The starting design is a 122-residue nanobody set against a virulence factor domain-containing protein.

Target sequence: MAEVTVVFWRDIPAQVIVGKGRRGAKVQLTERFEQAIDRCAMKIGAKDADAYLAEWRKAPPYEAEGEQEDVARREAARLEAEYDTERLKALIASDGWAKA

Starting nanobody: QVQLVESGGALVQPGGSLRLSCAASGFGSKFSESRWYRQAPGKEREWVATIGGGGDFTAYEDSVKGRFTISRDDARNTVYLQMNSLKPEDTAVYYCAKVDIDLEELVLDISWGQGTQVTVSS

Modelled complex:
Amino acid sequence: MAEVTVVFWRDIPAQVIVGKGRRGAKVQLTERFEQAIDRCAMKIGAKDADAYLAEWRKAPPYEAEGEQEDVARREAARLEAEYDTERLKALIASDGWAKA
Amino acid sequence: QVQLVESGGALVQPGGSLRLSCAASGFGSKFSESRWYRQAPGKEREWVATIGGGGDFTAYEDSVKGRFTISRDDARNTVYLQMNSLKPEDTAVYYCAKVDIDLEELVLDISWGQGTQVTVSS
Repeated sequence: MAEVTVVFWRDIPAQVIVGKGRRGAKVQLTERFEQAIDRCAMKIGAKDADAYLAEWRKAPPYEAEGEQEDVARREAARLEAEYDTERLKALIASDGWAKA
Repeated sequence: QVQLVESGGALVQPGGSLRLSCAASGFGSKFSESRWYRQAPGKEREWVATIGGGGDFTAYEDSVKGRFTISRDDARNTVYLQMNSLKPEDTAVYYCAKVDIDLEELVLDISWGQGTQVTVSS
């Protein structure tokens, strides 16, 4: 079993971390996620870096079966598929928040 | 650790132009932003411009919008501030900053340059 943590800015995912410490596997999502976060952060954090930082969070960890690197790639691929272009456009339109 | 060195500050006449450079060395994350700040004598350091880690986002303080352009050259690991139509009010020490986030610890790592003096005077 491997422990998975997804790092978000508001409700936009950015990175998958599997395992603990510096020896864990990490997969950063593709550039479209960074661009989506940048677009939303412009409104609050272009001027104020602390306001930008305050919106970064770790989701509650969960367990997945497999070796760390394989799990990291698999979970990143799942997030890439879940957050398609339309989903990211909706998140940008709602300032990085998913609907209630 | 990222280290930053600014250059290009000079004395210019009102209406003149300058290009500031900020050369970076060391390693940063893909989510790092680059920023320019300035500090006039007796005033607090104020934000001037930001270019985002994704490269498509730029933002400017209202008083410089349309006159200043932030850009970067990733091959040279350098960020620029093109300053046109300079005014005496633009006189300040200009600092570049690189704002990096450690996604494992969720903390900011902000690196500052030493500053370069820009003086706009007749």

Every structure and binding outcome here is computed, not measured. Residues are numbered sequentially along each chain, without an antibody numbering scheme.

The binder's CDR3 loop gathers Ile101, Leu103 and Leu106 around target Trp56, joined by Phe31 from CDR1. Binder Arg35, Trp47 and Thr50 hydrogen-bond to the target backbone within Gly45 to Lys47, while CDR2 lies along the target helix bearing Glu34, Asp38 and Met42.

## Variant 1

Is G54Y+I101V predicted to strengthen or weaken binding?

Prediction: Strengthen it, and both swaps are kept. In CDR2, Gly54 offers only backbone hydrogen bonds to target Glu34 and Asp38, whereas tyrosine covers Glu31, Glu34 and Gln35 and bonds to Glu34. In CDR3, Val101 retains target Leu53 and Trp56 and adds Tyr52. Either swap could supply the gain.

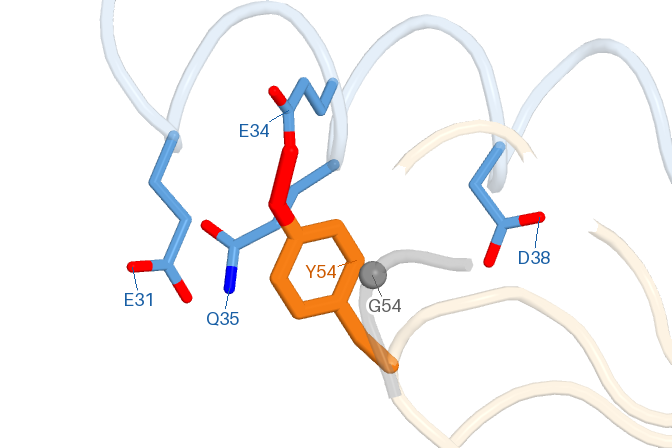
G54Y beside target Glu31, Glu34, Gln35 and Asp38, with the old side chain gray, the new one orange and target residues blue. Here and below, any dashes link polar atoms that lie close in one sampled model; the description keeps to bonds found in a majority of the models.

## Variant 2

True or false: relative to the best design so far, L103Y is expected to favor binding.

Prediction: False; it strongly disfavors binding and is dropped. Leu103 in CDR3 nestles against target strand residues Val7, Gln15 and Trp56. With tyrosine, the binder cannot be placed reliably, perhaps because the larger, polar-tipped ring does not fit.

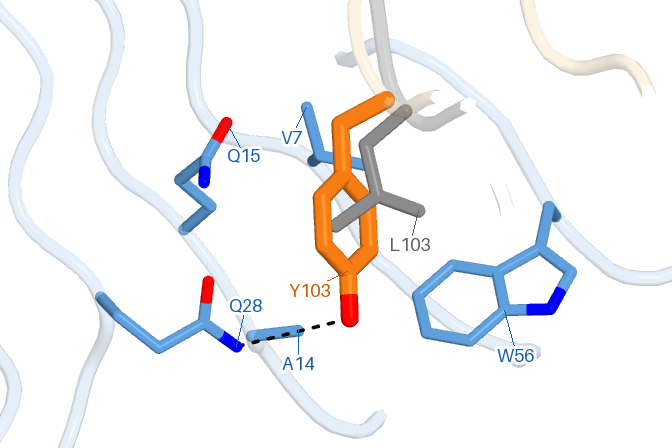
L103Y with target Val7, Gln15 and Trp56.

## Variant 3

Does F31Y+R35H weaken the modelled interaction?

Prediction: Yes, greatly, so neither CDR1 swap stays. Phe31 rests on target Glu34 and Trp56, and Arg35 bonds to the backbone of target Gly45, Ala46 and Lys47. Histidine may be too short for that job, but the variant yields no trustworthy pose, and either swap could be responsible.

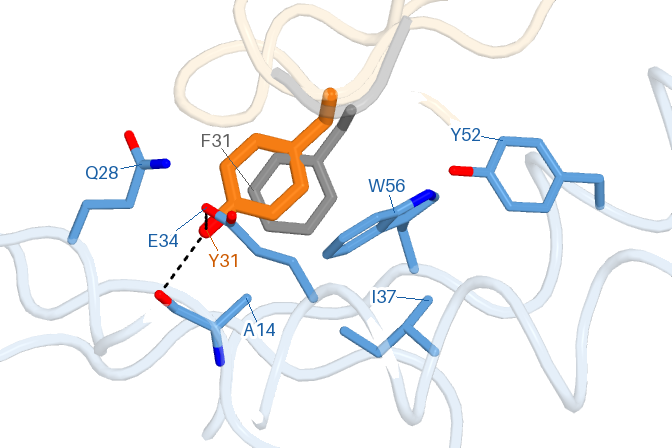
F31Y with target Ala14, Glu34 and Trp56.

## Variant 4

Should E33Q be considered a predicted gain-of-binding variant?

Prediction: Yes, it gains binding and is carried forward. Glu33 in CDR1 puts a negative charge near target Asp38. Neutral glutamine only grazes the target, so relief of repulsion is the likely benefit. Binder Phe31 and Gly53 also gain backbone hydrogen bonds to target Tyr52 and Asp38, respectively.

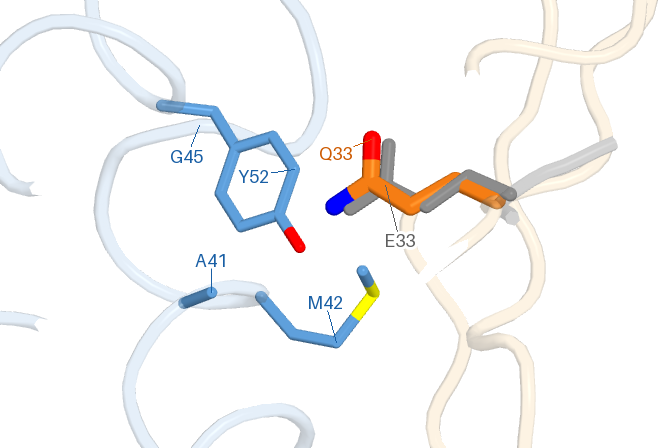
E33Q with target Ala41, Met42, Gly45 and Tyr52.

## Variant 5

Up, down, or flat: predicted binding after T50I+I51T?

Prediction: Down, and the pair is discarded. In CDR2, Ile50 lacks threonine's hydroxyl and loses the hydrogen bond to the target Ala46 backbone. Binder Trp47 and Arg35 lose bonds to target Ala46 and Gly45 too. Binder position 51 hardly reaches the target either way, making T50I the likelier cause.

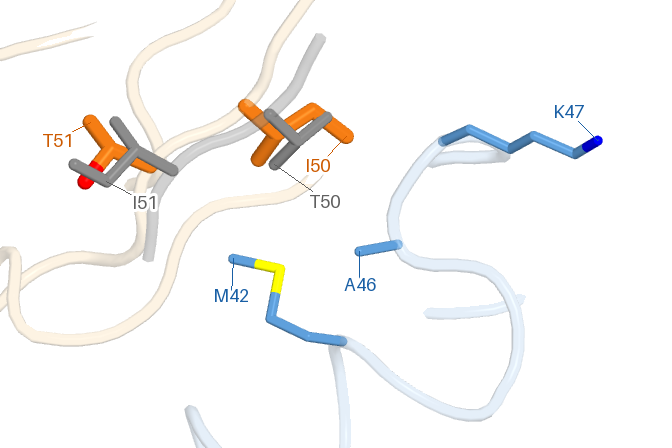
T50I+I51T with target Met42, Ala46 and Lys47.

## Variant 6

What would you expect F31G to do to binding, if anything?

Prediction: Probably nothing, and Phe31 stays. Its ring touches target Ala14, Gln28, Glu34, Ile37 and Trp56, while glycine makes no lasting contact. The contacts do not explain why this loss is tolerated.

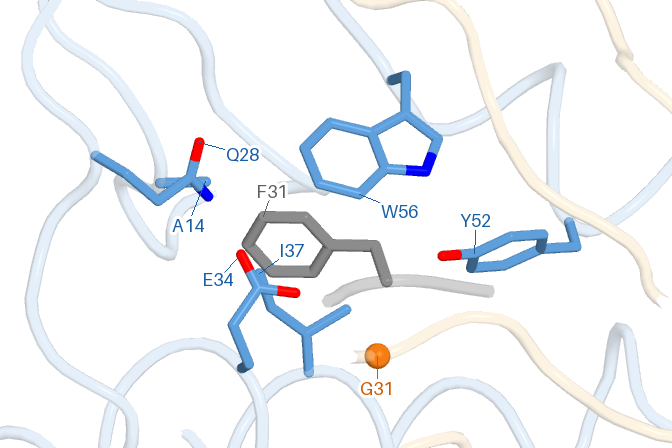
F31G with target Ala14, Gln28, Glu34, Ile37 and Trp56.

## Variant 7

Is G53S+F57A predicted to strengthen or weaken binding?

Prediction: Strengthen it, giving a new best design so far. Ser53 adds hydrogen bonds to target Glu34 and Asp38, whose carboxylates suit a hydroxyl donor. Ala57 keeps phenylalanine's contact with target Asp38 and Arg39 but lets go of Met42, and binder Asp56 now bonds to target Gln35. The effects of these CDR2 swaps cannot be separated.

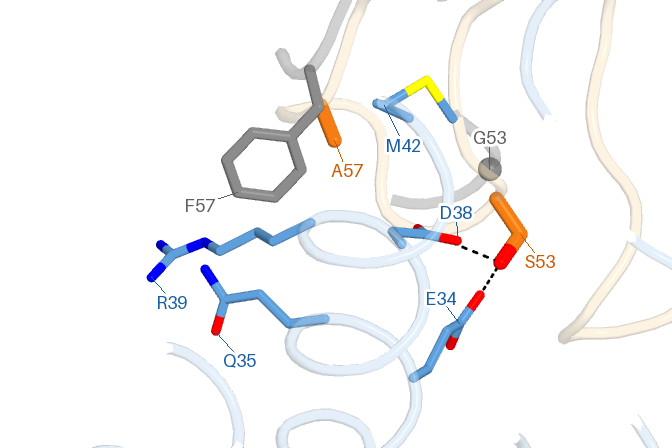
G53S+F57A with target Glu34, Asp38, Arg39 and Met42.

## Variant 8

True or false: K30Y+L108Q is expected to favor binding.

Prediction: False; binding is about unchanged, and neither swap is kept. In CDR1, Tyr30 holds target Gln28 but loses Glu34. In CDR3, Gln108 still lies against target Ala49 and Leu53 and adds a hydrogen bond to Asp50. The effects may be small or may cancel.

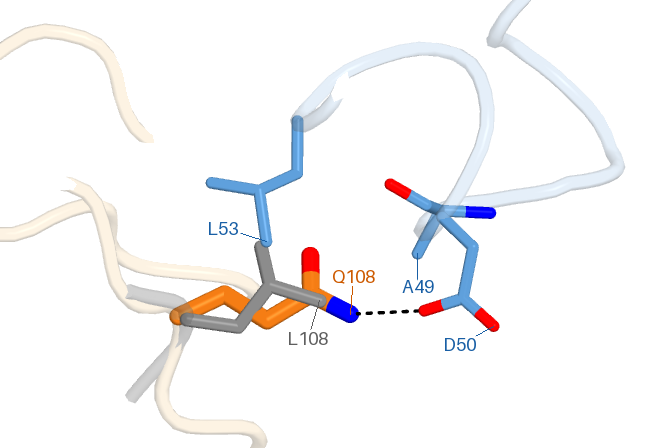
L108Q with target Ala49, Asp50 and Leu53.

## Variant 9

Does A57P+V101A weaken the modelled interaction?

Prediction: Yes, so the pair is set aside. Pro57 adds contact with target Met42, but neighboring binder Tyr54 and Asp56 lose hydrogen bonds to target Asp38 and Gln35. Ala101 gives up target Tyr52 and Leu53, keeping only Trp56. A stiffened CDR2 or thinner hydrophobic contact could be the cause.

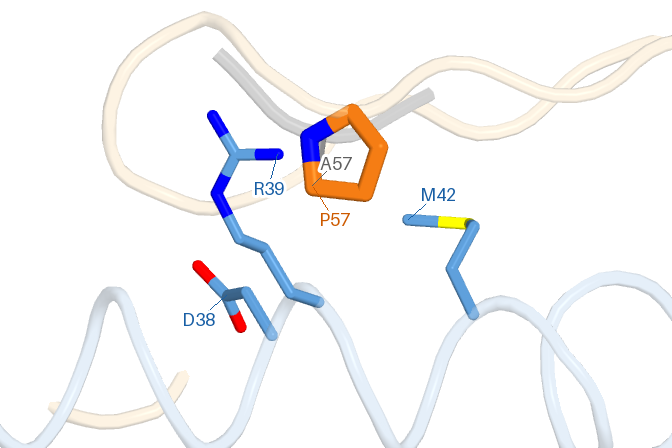
A57P with target Asp38, Arg39 and Met42.

## Variant 10

Should A59I+L103M be considered a predicted gain-of-binding variant?

Prediction: No, it loses binding and is dropped. Met103 meets the same target residues as leucine. In CDR2, Ala59 sits against target Met42, which the bulkier isoleucine only brushes. Binder Tyr54 and Asp56 again lose hydrogen bonds, suggesting that CDR2 shifts.

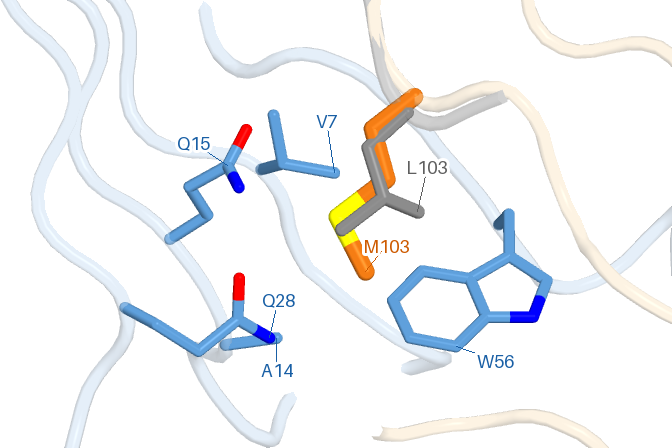
L103M with target Val7, Gln15 and Trp56.

## Variant 11

Up, down, or flat: predicted binding after R35S+A57T?

Prediction: Sharply down, and neither swap stays. The short Ser35 loses all of arginine's bonds to the target backbone, along with its contact with Ala49. Thr57 trades target Arg39 for Met42. Losing arginine probably matters more, though it is not tested alone.

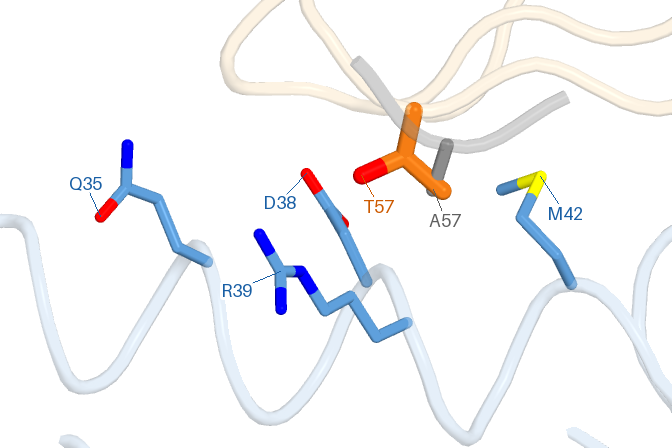
A57T with target Asp38, Arg39 and Met42.

## Variant 12

What would you expect Y54L+V107T to do to binding, if anything?

Prediction: Probably strengthen it, and both swaps are adopted. Leu54 covers target Glu31, Glu34 and Gln35 as tyrosine does, so a ring seems unnecessary. CDR3 position 107 only skims target Leu53 either way. Elsewhere, binder Phe31 gains a backbone bond to target Glu34, and binder Ala57 reaches target Met42. Other contacts are lost, however, and the source of the gain is unclear.

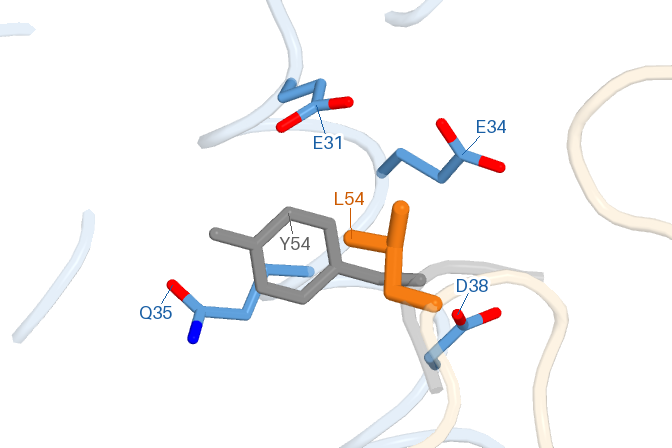
Y54L with target Glu31, Glu34, Gln35 and Asp38.

## Variant 13

Does F31G, made on the best design so far, weaken the modelled interaction?

Prediction: Yes, and Phe31 is retained. Glycine keeps a backbone bond to target Tyr52 but loses the one to Glu34 and all the ring's contacts. The same swap is neutral in variant 6, so the ring's value appears to depend on the surrounding design.

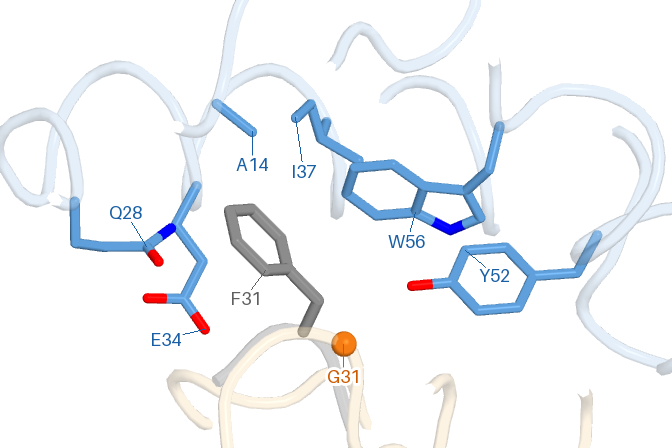
F31G with target Glu34, Ile37, Tyr52 and Trp56.

## Variant 14

Should T58M+T107N be considered a predicted gain-of-binding variant?

Prediction: No, the effect is neutral, and the pair is not kept. Before and after, CDR2 position 58 makes only glancing contact with target Met42, as does CDR3 position 107 with target Leu53. Such peripheral sites plausibly tolerate change.

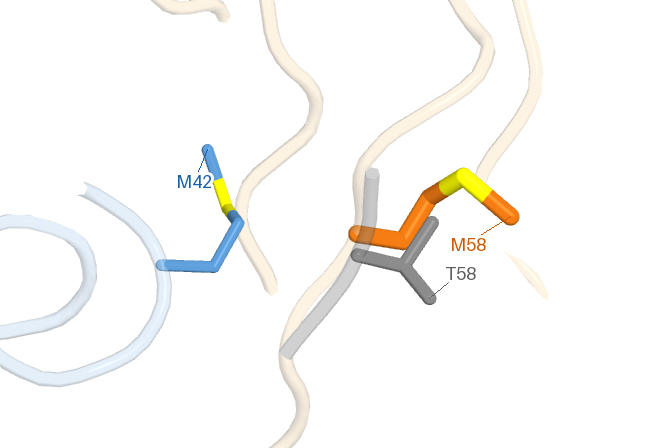
T58M with target Met42.

## Variant 15

Up, down, or flat: predicted binding after A59S?

Prediction: Flat, so alanine stays. Serine is similarly small and leans on target Met42 in the same way, with no new bond to the target from its hydroxyl.

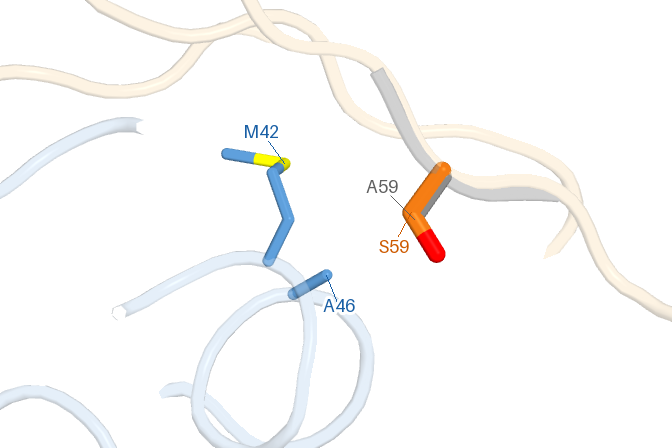
A59S with target Met42 and Ala46.

## Variant 16

What would you expect F31G+L54G to do to binding, if anything?

Prediction: Probably weaken it, and both swaps are dropped. Gly31 merely grazes target Glu34. Gly54 keeps the backbone bond to target Asp38 but uncovers Glu31, Glu34 and Gln35. Since F31G alone already hurts this design, the cost of L54G is uncertain.

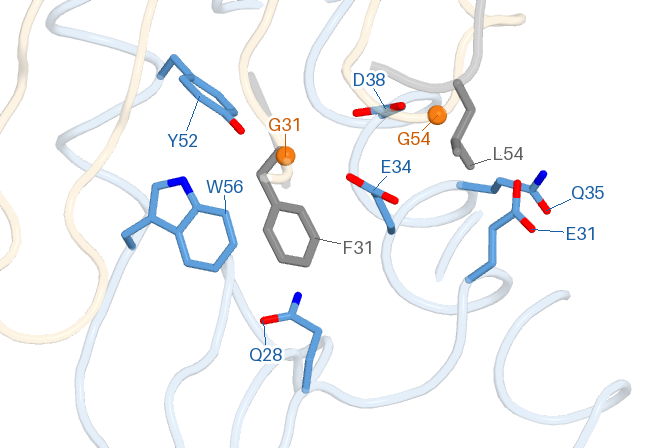
F31G+L54G with target Glu31, Glu34, Gln35, Asp38 and Trp56.

## Variant 17

Is F31K+Q33T predicted to strengthen or weaken binding?

Prediction: Weaken it greatly, so neither swap is kept. Lys31 abandons the ring's contacts and scarcely reaches target Glu34, while Thr33 loses glutamine's contact with target Tyr52. A charge probably suits the patch around target Ile37 and Trp56 poorly, though both CDR1 swaps may contribute.

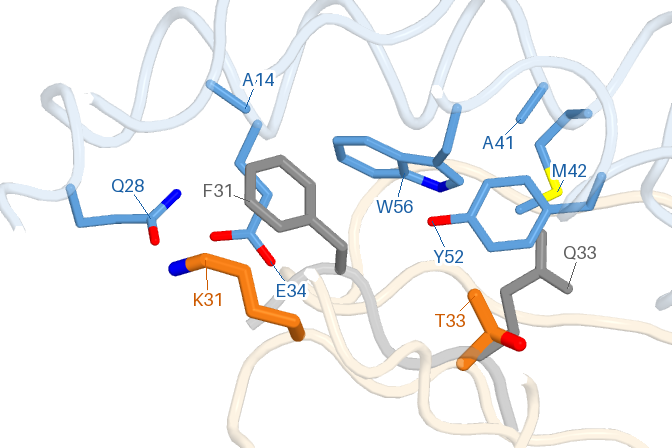
F31K+Q33T with target Glu34, Tyr52 and Trp56.

## What does this target want from a binder?

The overall best is variant 12, which carries E33Q+G53S+G54L+F57A+I101V+V107T. It is predicted to bind far better than the start, with a confidently modelled interface.

Final nanobody: QVQLVESGGALVQPGGSLRLSCAASGFGSKFSQSRWYRQAPGKEREWVATIGSLGDATAYEDSVKGRFTISRDDARNTVYLQMNSLKPEDTAVYYCAKVDVDLEELTLDISWGQGTQVTVSS

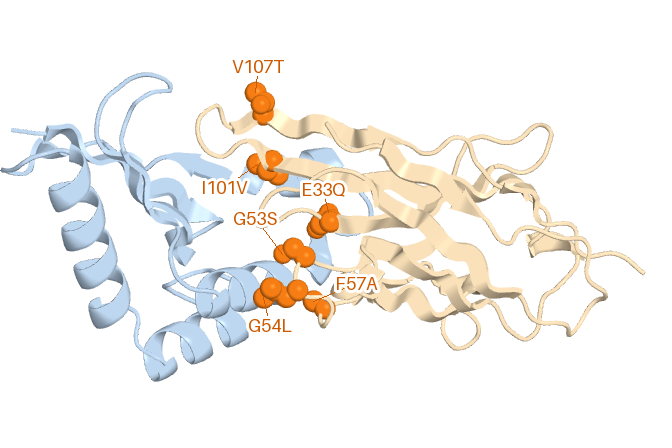
The final complex, with the target pale blue, the binder pale orange and side chains that differ from the start as orange spheres.

The predictions favor hydrogen-bond donors facing the target backbone at Gly45 to Lys47, supplied by binder Arg35, Trp47 and Thr50. Around target Trp56 they favor hydrophobic side chains: binder Phe31, Val101, Leu103 and Leu106. Along the helix bearing target Glu34 and Asp38, the preferred binder combines neutral Gln33, a hydroxyl on Ser53, a covering Leu54 and small residues at 57 and 59, although much of this evidence comes from paired swaps.

Binder positions 58 and 107 appear tolerant. The predictions argue against a negative charge at 33, tyrosine at 103 and, in the refined design, glycine at 31. Paired swaps also caution against replacing Arg35 or Thr50.